Side-chain substitutions in a minibinder against a RelE/ParE family toxin

The surface covered by the binder is mostly helical. A stretch rich in alanine and leucine is flanked by glutamates and glutamines, and nearby lie phenylalanines and a short arginine-bearing segment. This surface belongs to a RelE/ParE family toxin from a type II toxin-antitoxin system of Pseudomonadota. All structures and outcomes described here are computed predictions, not laboratory measurements.

Target sequence: MSRVFKTRYFSRWMRKTALTDPALCAAVEEMRCGLVDADLGGGVVKKRVALPGRGKSGGARTLVATRLGNRWFFVFGFEKSARANISAVELEALQALASQLLARTPAQLNKAVEDGFLQEICHERQDPHQTSRQESDP

Starting design, a 69-residue minibinder: DEEDFLDESDDDIDYENEEAKEELLEKIVKYLEEKYGIKPQRSVLKALINMELSPKEVVETYENKFIFQ

The binder meets the target through its third and fourth helices, the loop between them, and a loop near its N-terminus. Each variant is built on the running best, initially the starting design, and its substitutions are carried forward only where stated. Target residues are labelled as such; all others belong to the binder.

Variant 1 combines A47R, L48H and F66S. In helix 3, A47 grazes target V89, E90 and A93, and L48 rests on target A93; in helix 4, F66 lies against target E92. With these substitutions applied, predicted binding is greatly reduced. No reliable binding arrangement emerges, possibly because larger, polar side chains fit poorly over target A93.

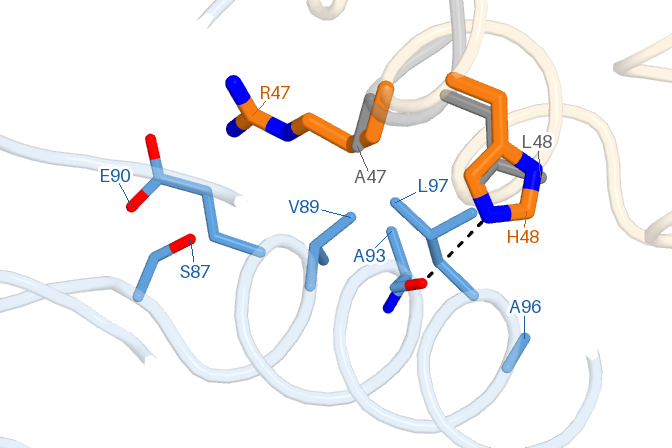
A47R and L48H near target V89, E90 and A93, with old side chains in gray, new ones in orange and target residues in blue. Dashes in these pictures mark polar contacts in a single prediction; the text goes by what most predictions agree on, which may be fewer bonds.

Variant 2 carries V44L, L48K and L53I. V44 in helix 3 contacts target E92 and A93, L48 shares that alanine, and loop residue L53 meets target L97 and F117. Against the running best, predicted binding is much weaker. The binder cannot be placed with confidence. A charge at a nonpolar contact is a plausible cause, as are the altered shapes at 44 and 53.

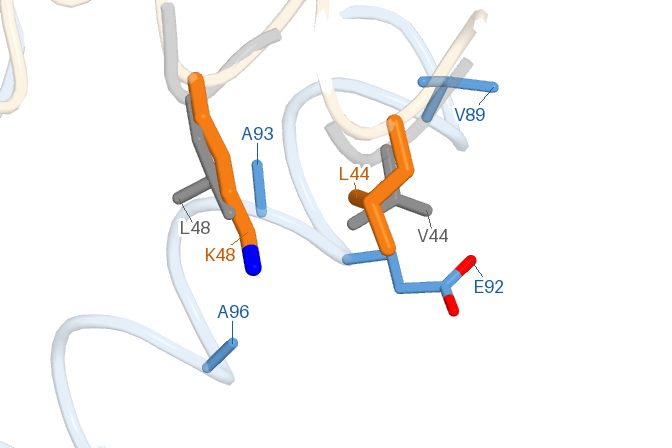
V44L and L48K near target V89, E92, A93 and A96.

Variant 3 introduces S43H, A47V and K65R. S43 in helix 3 touches target V89, A47 makes only glancing contacts, and K65 in helix 4 lies on target A96. In their presence, modelled binding appears essentially unaffected. H43 keeps its contact, V47 settles against target E90 and A93, and R65 adds a hydrogen bond to target Q95. These extra contacts bring no evident net benefit.

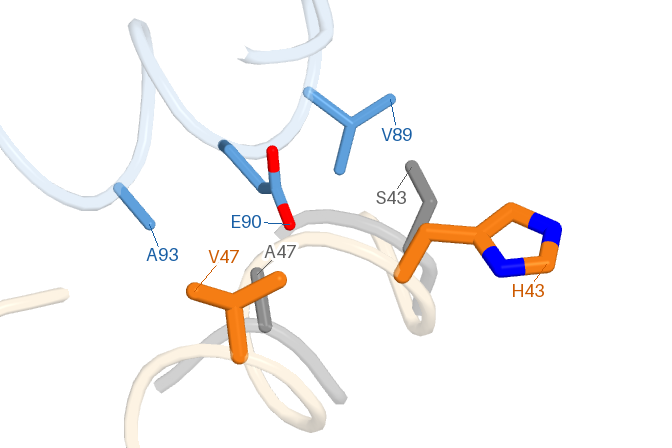
A47V and S43H beside target V89, E90 and A93.

Variant 4 makes Q41N, V44Y and K65W. Loop residue Q41 brushes target E92, V44 sits against target E92 and A93, and K65 against target A96. This set is predicted to bind far more loosely than the running best. Its placement is uncertain, perhaps because the aromatic rings cannot fit so close to the target helix.

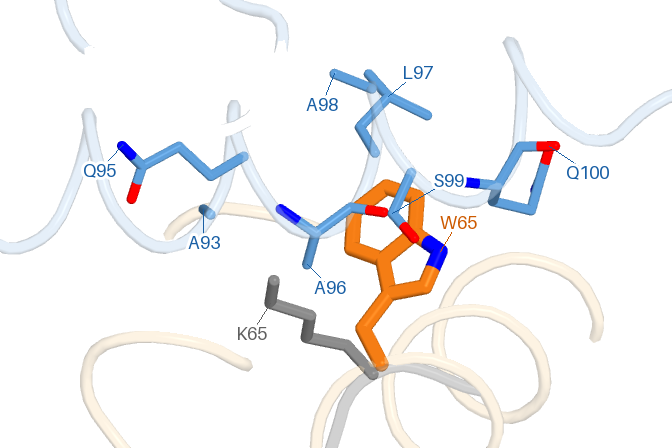
K65W, laid onto the earlier design's pose, near target Q95, A96, S99 and Q100.

Variant 5 comprises D10T, S43V and E57Q. D10 in the N-terminal loop forms a salt bridge with target R8, S43 touches target V89, and E57 in helix 4 meets target F117. With these applied, computed binding is reduced. V43 and Q57 retain their partners, while T10 trades the salt bridge for a hydrogen bond, which may account for the decline.

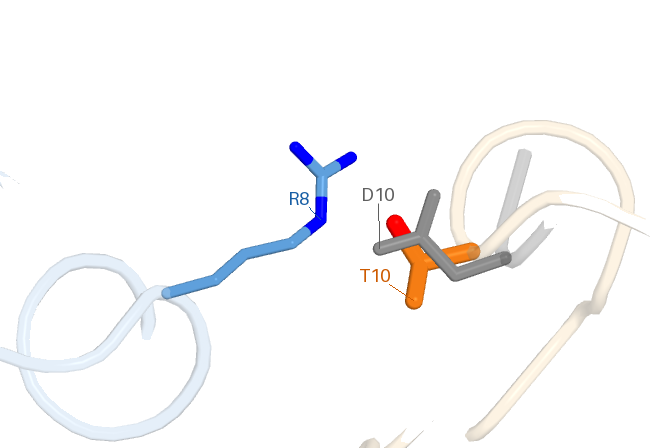
D10T beside target R8.

Variant 6 pairs A47N with N50W in helix 3, where A47 skims target V89, E90 and A93, and N50 grazes target Y9. Relative to the running best, predicted binding is weaker. N47 contacts target E90, and W50 still hardly reaches target Y9. The tryptophan probably gains little burial, and a polar amide may suit position 47 poorly.

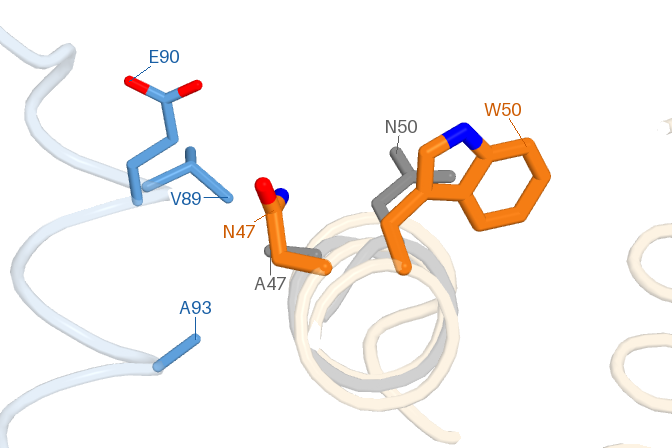
A47N and N50W with target V89, E90 and A93.

Variant 7 alters helix 4 through E57R and T61Q. E57 adjoins target F117, while T61 rests on target A96 and hydrogen-bonds to target Q100. In the presence of this pair, modelled binding appears sharply diminished. No dependable complex is obtained. Glutamine may be too long for the threonine's space, or arginine may be repelled by nearby target arginines.

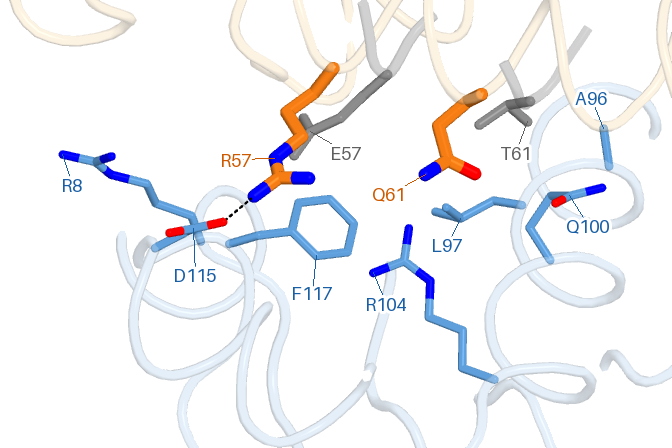
T61Q and E57R among target A96, Q100, R104 and F117.

Variant 8 carries D10Y and K46R. D10 pairs with target R8, whereas K46 in helix 3 has no lasting target contact. The variant is predicted to bind more tightly and becomes the running best, with both substitutions carried forward. Y10 lies against target R8 and F117, and loop residue E52 gains a salt bridge to target R8. R46 stays out of contact, so the likelier contributor is the tyrosine, whose ring suits both arginine and phenylalanine neighbours.

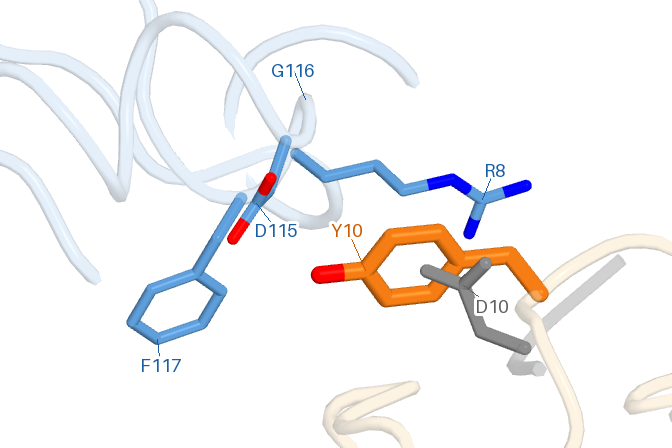
D10Y near target R8, D115 and F117.

Variant 9 combines A47K, T61V and K65E. A47 lightly touches target V89, E90 and A93; T61 meets target A96 and L97 and hydrogen-bonds to target Q100; K65 lies on target A96. With these applied, expected binding is reduced. E65 hydrogen-bonds to target S99 and Q100, but V61 lacks the threonine's hydrogen bond. K47 presses on target V89 and E90, and M51 in helix 3 loses target F76, suggesting disturbed nonpolar packing.

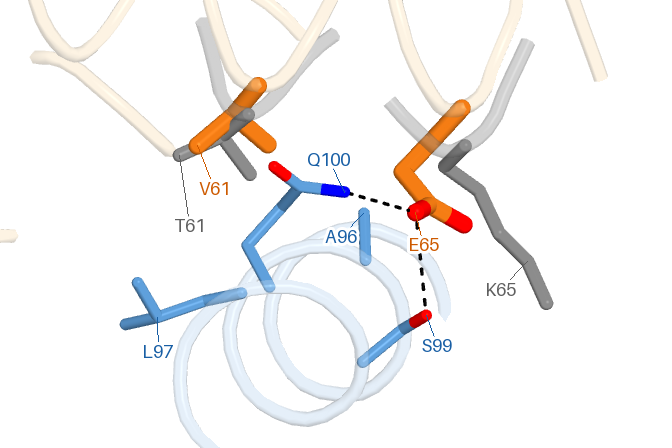
T61V and K65E beside target A96, L97, S99 and Q100.

Variant 10 makes A47K and K65E alone, changing the same contacts near target E90 and A96 while keeping T61. Against the running best, predicted binding is again weaker, so the decline does not require T61V. E65 forms the same hydrogen bonds, and M51 again leaves target F76. The long lysine may displace helix 3, although its effect is not isolated.

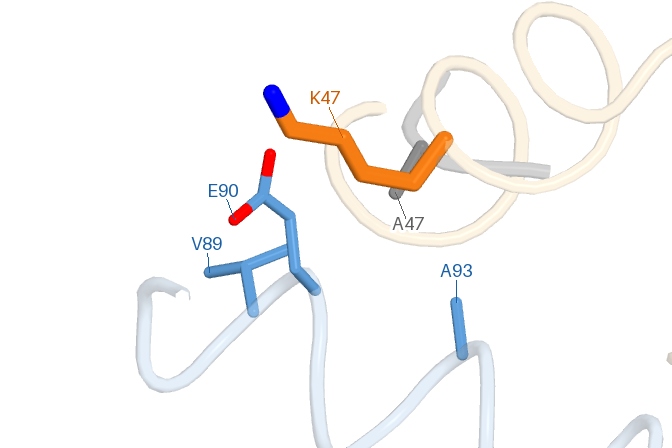
A47K beside target V89, E90 and A93.

Variant 11 introduces V44A, L53I and F66M. V44 contacts target E92 and A93, L53 target L97 and F117, and F66 target E92. In their presence, computed binding appears greatly diminished. A44 and I53 keep only faint contacts, M66 has no stable partner, and M51 loses target A93. Nonpolar character alone seems insufficient without matching size and shape.

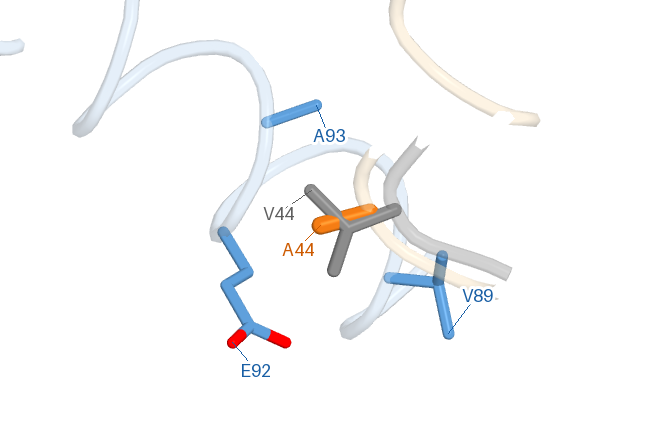
V44A near target V89, E92 and A93.

Variant 12 makes Y10K, N50Y and E57Y. Y10 spans target R8 and F117, N50 brushes target Y9, and E57 touches target F117. The prediction is for much looser binding than the running best. K10 disengages, Y50 remains marginal, and Y57 meets target R104 and F117. M51 loses target A93, T61 loses its hydrogen bond to target Q100, and binder E8 approaches the similarly charged target D115, suggesting an unfavorable shift across the interface.

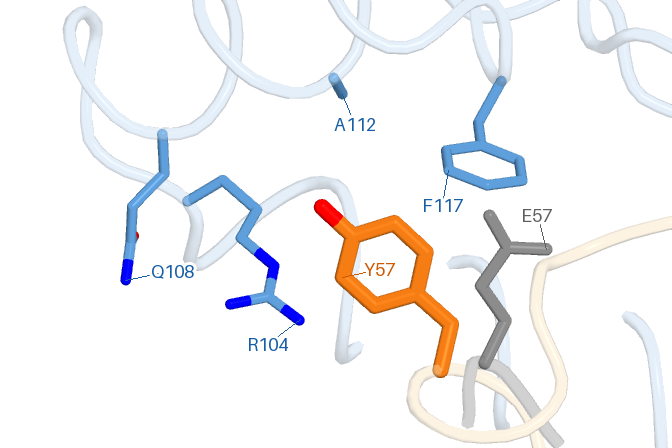
E57Y near target R104, Q108, A112 and F117.

Variant 13 comprises V44R, N50E and E52Q. V44 sits on target E92 and A93, and N50 skims target Y9; E52 touches that tyrosine and forms salt bridges with target R8 and R12. With these applied, predicted binding is reduced. R44 pairs with target E92 but leaves target A93, E50 stays peripheral, and Q52 keeps only target Y9. The new salt bridge apparently cannot repay the lost charge pairing and packing.

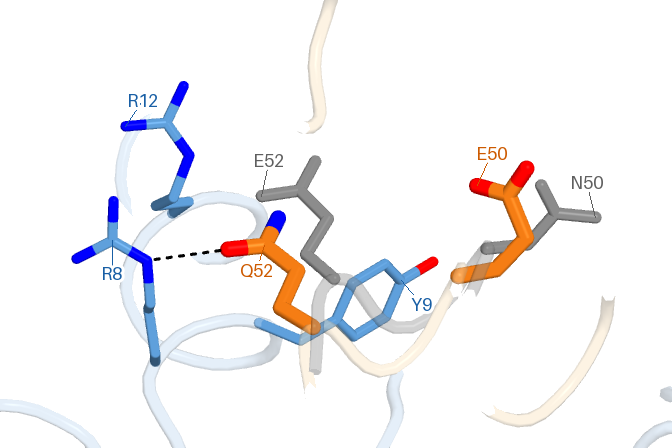
E52Q and N50E near target R8, Y9 and R12.

Variant 14 pairs E52A, at the glutamate that engages target R8 and R12, with F66Y, at the ring against target E92. Compared with the running best, modelled binding is much weaker. Y66 adds a hydrogen bond to target E92 and D11 pairs with target R8, but A52 retains only target Y9. Removing the acid beside the arginines is the likeliest cause.

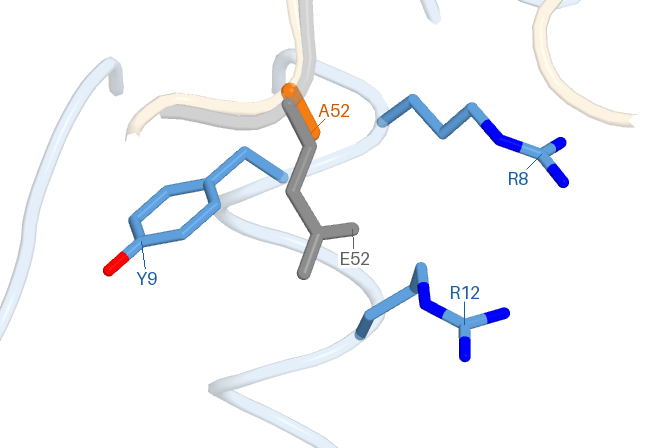
E52A near target R8, Y9 and R12.

Variant 15 carries S43K and F66G, at residues touching target V89 and E92, respectively. In their presence, predicted binding appears diminished. K43 keeps its partner, while G66 loses contact and K65 comes to lie against target E92. Glycine both removes the ring and tends to destabilize helices, either of which could matter.

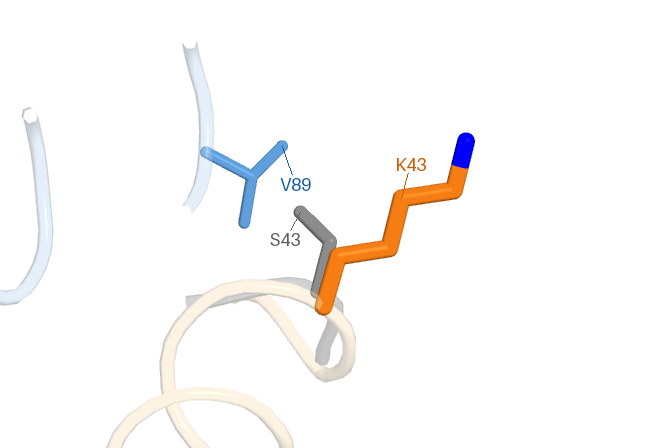
S43K beside target V89.

Variant 16 combines L53Y, E57D and E60R. L53 meets target L97 and F117, E57 shares that phenylalanine, and E60 in helix 4 has no persistent partner. This set is expected to bind far more loosely than the running best. Y53 keeps the leucine's partners, but the shorter D57 scarcely reaches the target, R60 sits near the positive target R104, and M51 loses target A93. Crowding and repulsion may both contribute.

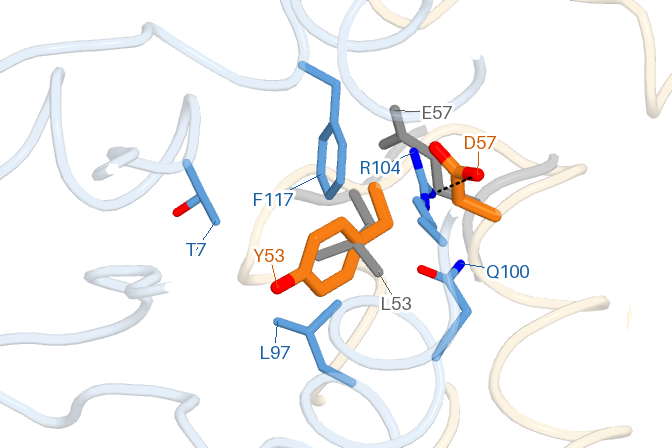
L53Y and E57D among target L97, Q100, R104 and F117.

Variant 17 introduces S43G, E57Q and K65E, at residues contacting target V89, F117 and A96, respectively. With these applied, predicted binding is enhanced, and all three pass into the new running best. G43 largely withdraws, Q57 keeps its contact, and E65 stays on target A96 while hydrogen-bonding to target S99 and Q100. N64 replaces T61 as a hydrogen-bond partner of target Q100, F66 gains target A96, and D11 pairs with target R8. The polar network plausibly helps, but E57Q and K65E also occur in poorer variants, so the gain seems to depend on context or on G43.

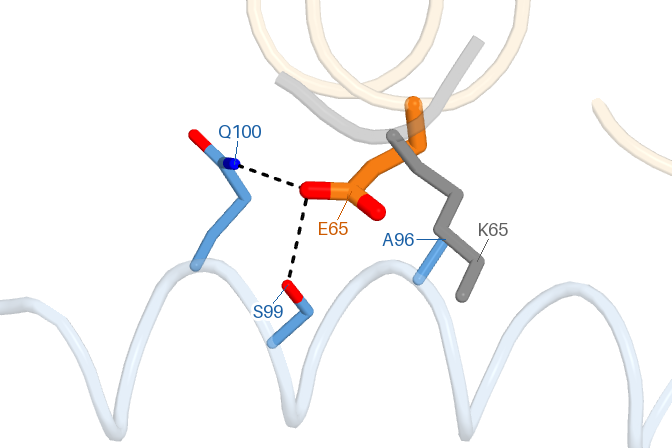
K65E beside target A96, S99 and Q100.

Variant 18 makes L53Y, E60V and E65L. L53 rests on target L97 and F117, E60 grazes target Q100, and E65 hydrogen-bonds to target S99 and Q100. Against the running best, computed binding is much weaker. The binder has no trustworthy placement. Leucine cannot make the glutamate's hydrogen bonds, and tyrosine may again be too bulky at 53.

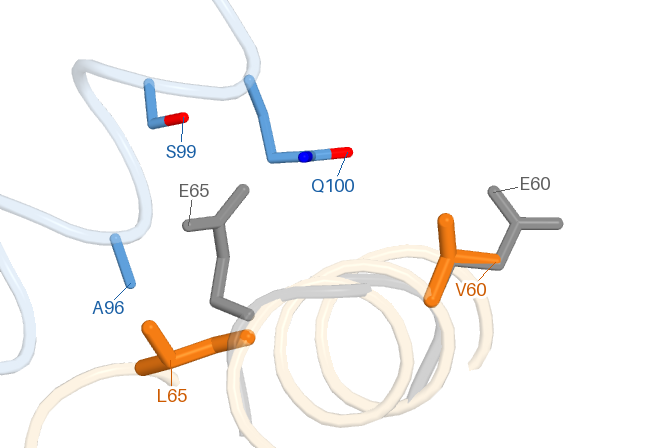
E65L and E60V near target A96, S99 and Q100.

Variant 19 pairs E65Y with F66Y. E65 engages target A96, S99 and Q100, and F66 covers target E92 and A96. In their presence, modelled binding appears about the same, and neither is retained. Y65 lies along target Q95, A96 and S99, while Y66 leaves target A96 and hydrogen-bonds to target E92. These contacts may offset those lost.

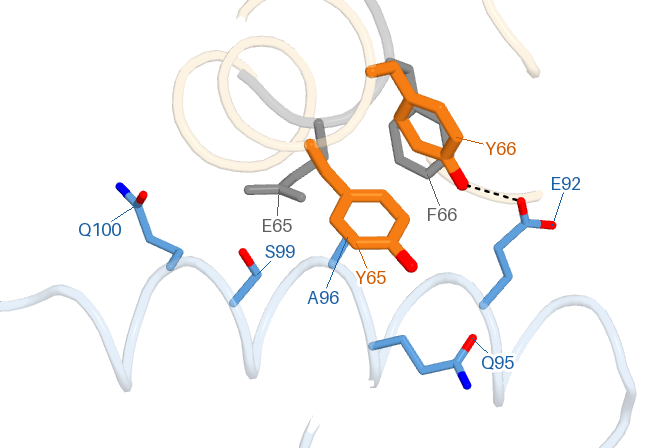
E65Y and F66Y beside target E92, Q95, A96, S99 and Q100.

The best design overall is variant 17, which carries D10Y, S43G, K46R, E57Q and K65E. It is predicted to bind far better than the starting design, with a confidently modelled interface.

Final sequence: DEEDFLDESYDDIDYENEEAKEELLEKIVKYLEEKYGIKPQRGVLRALINMELSPKQVVETYENEFIFQ

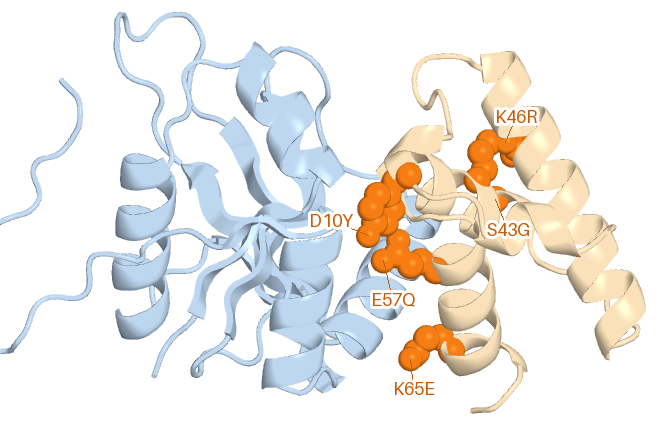
The final complex, with the target in pale blue, the binder in pale orange and side chains that differ from the start as orange spheres.

The predictions favor a closely fitted nonpolar center: V44 and L48 over target A93, M51 against target F76, A93 and L94, and L53 against target L97 and F117. Beside it, they favor acids facing target R8 and R12, chiefly E52 with support from D11 and E16, and a tyrosine at 10 spanning target R8 and F117. Along helix 4, the preferred arrangement has glutamine or glutamate at 57 on target F117, threonine at 61 on target A96, N64 bonding to target Q100, and an aromatic ring at 66 against target E92. Positions 43 and 65 accept more variety, with glutamate at 65 offering hydrogen bonds to target S99 and Q100. Because the substitutions come in groups, individual preferences remain inferences. With that limit, the predictions disfavor polar or charged residues at 47 and 48, reshaping 44 or 53, neutralizing 52, removing the ring at 66, and placing positive charge near target R104.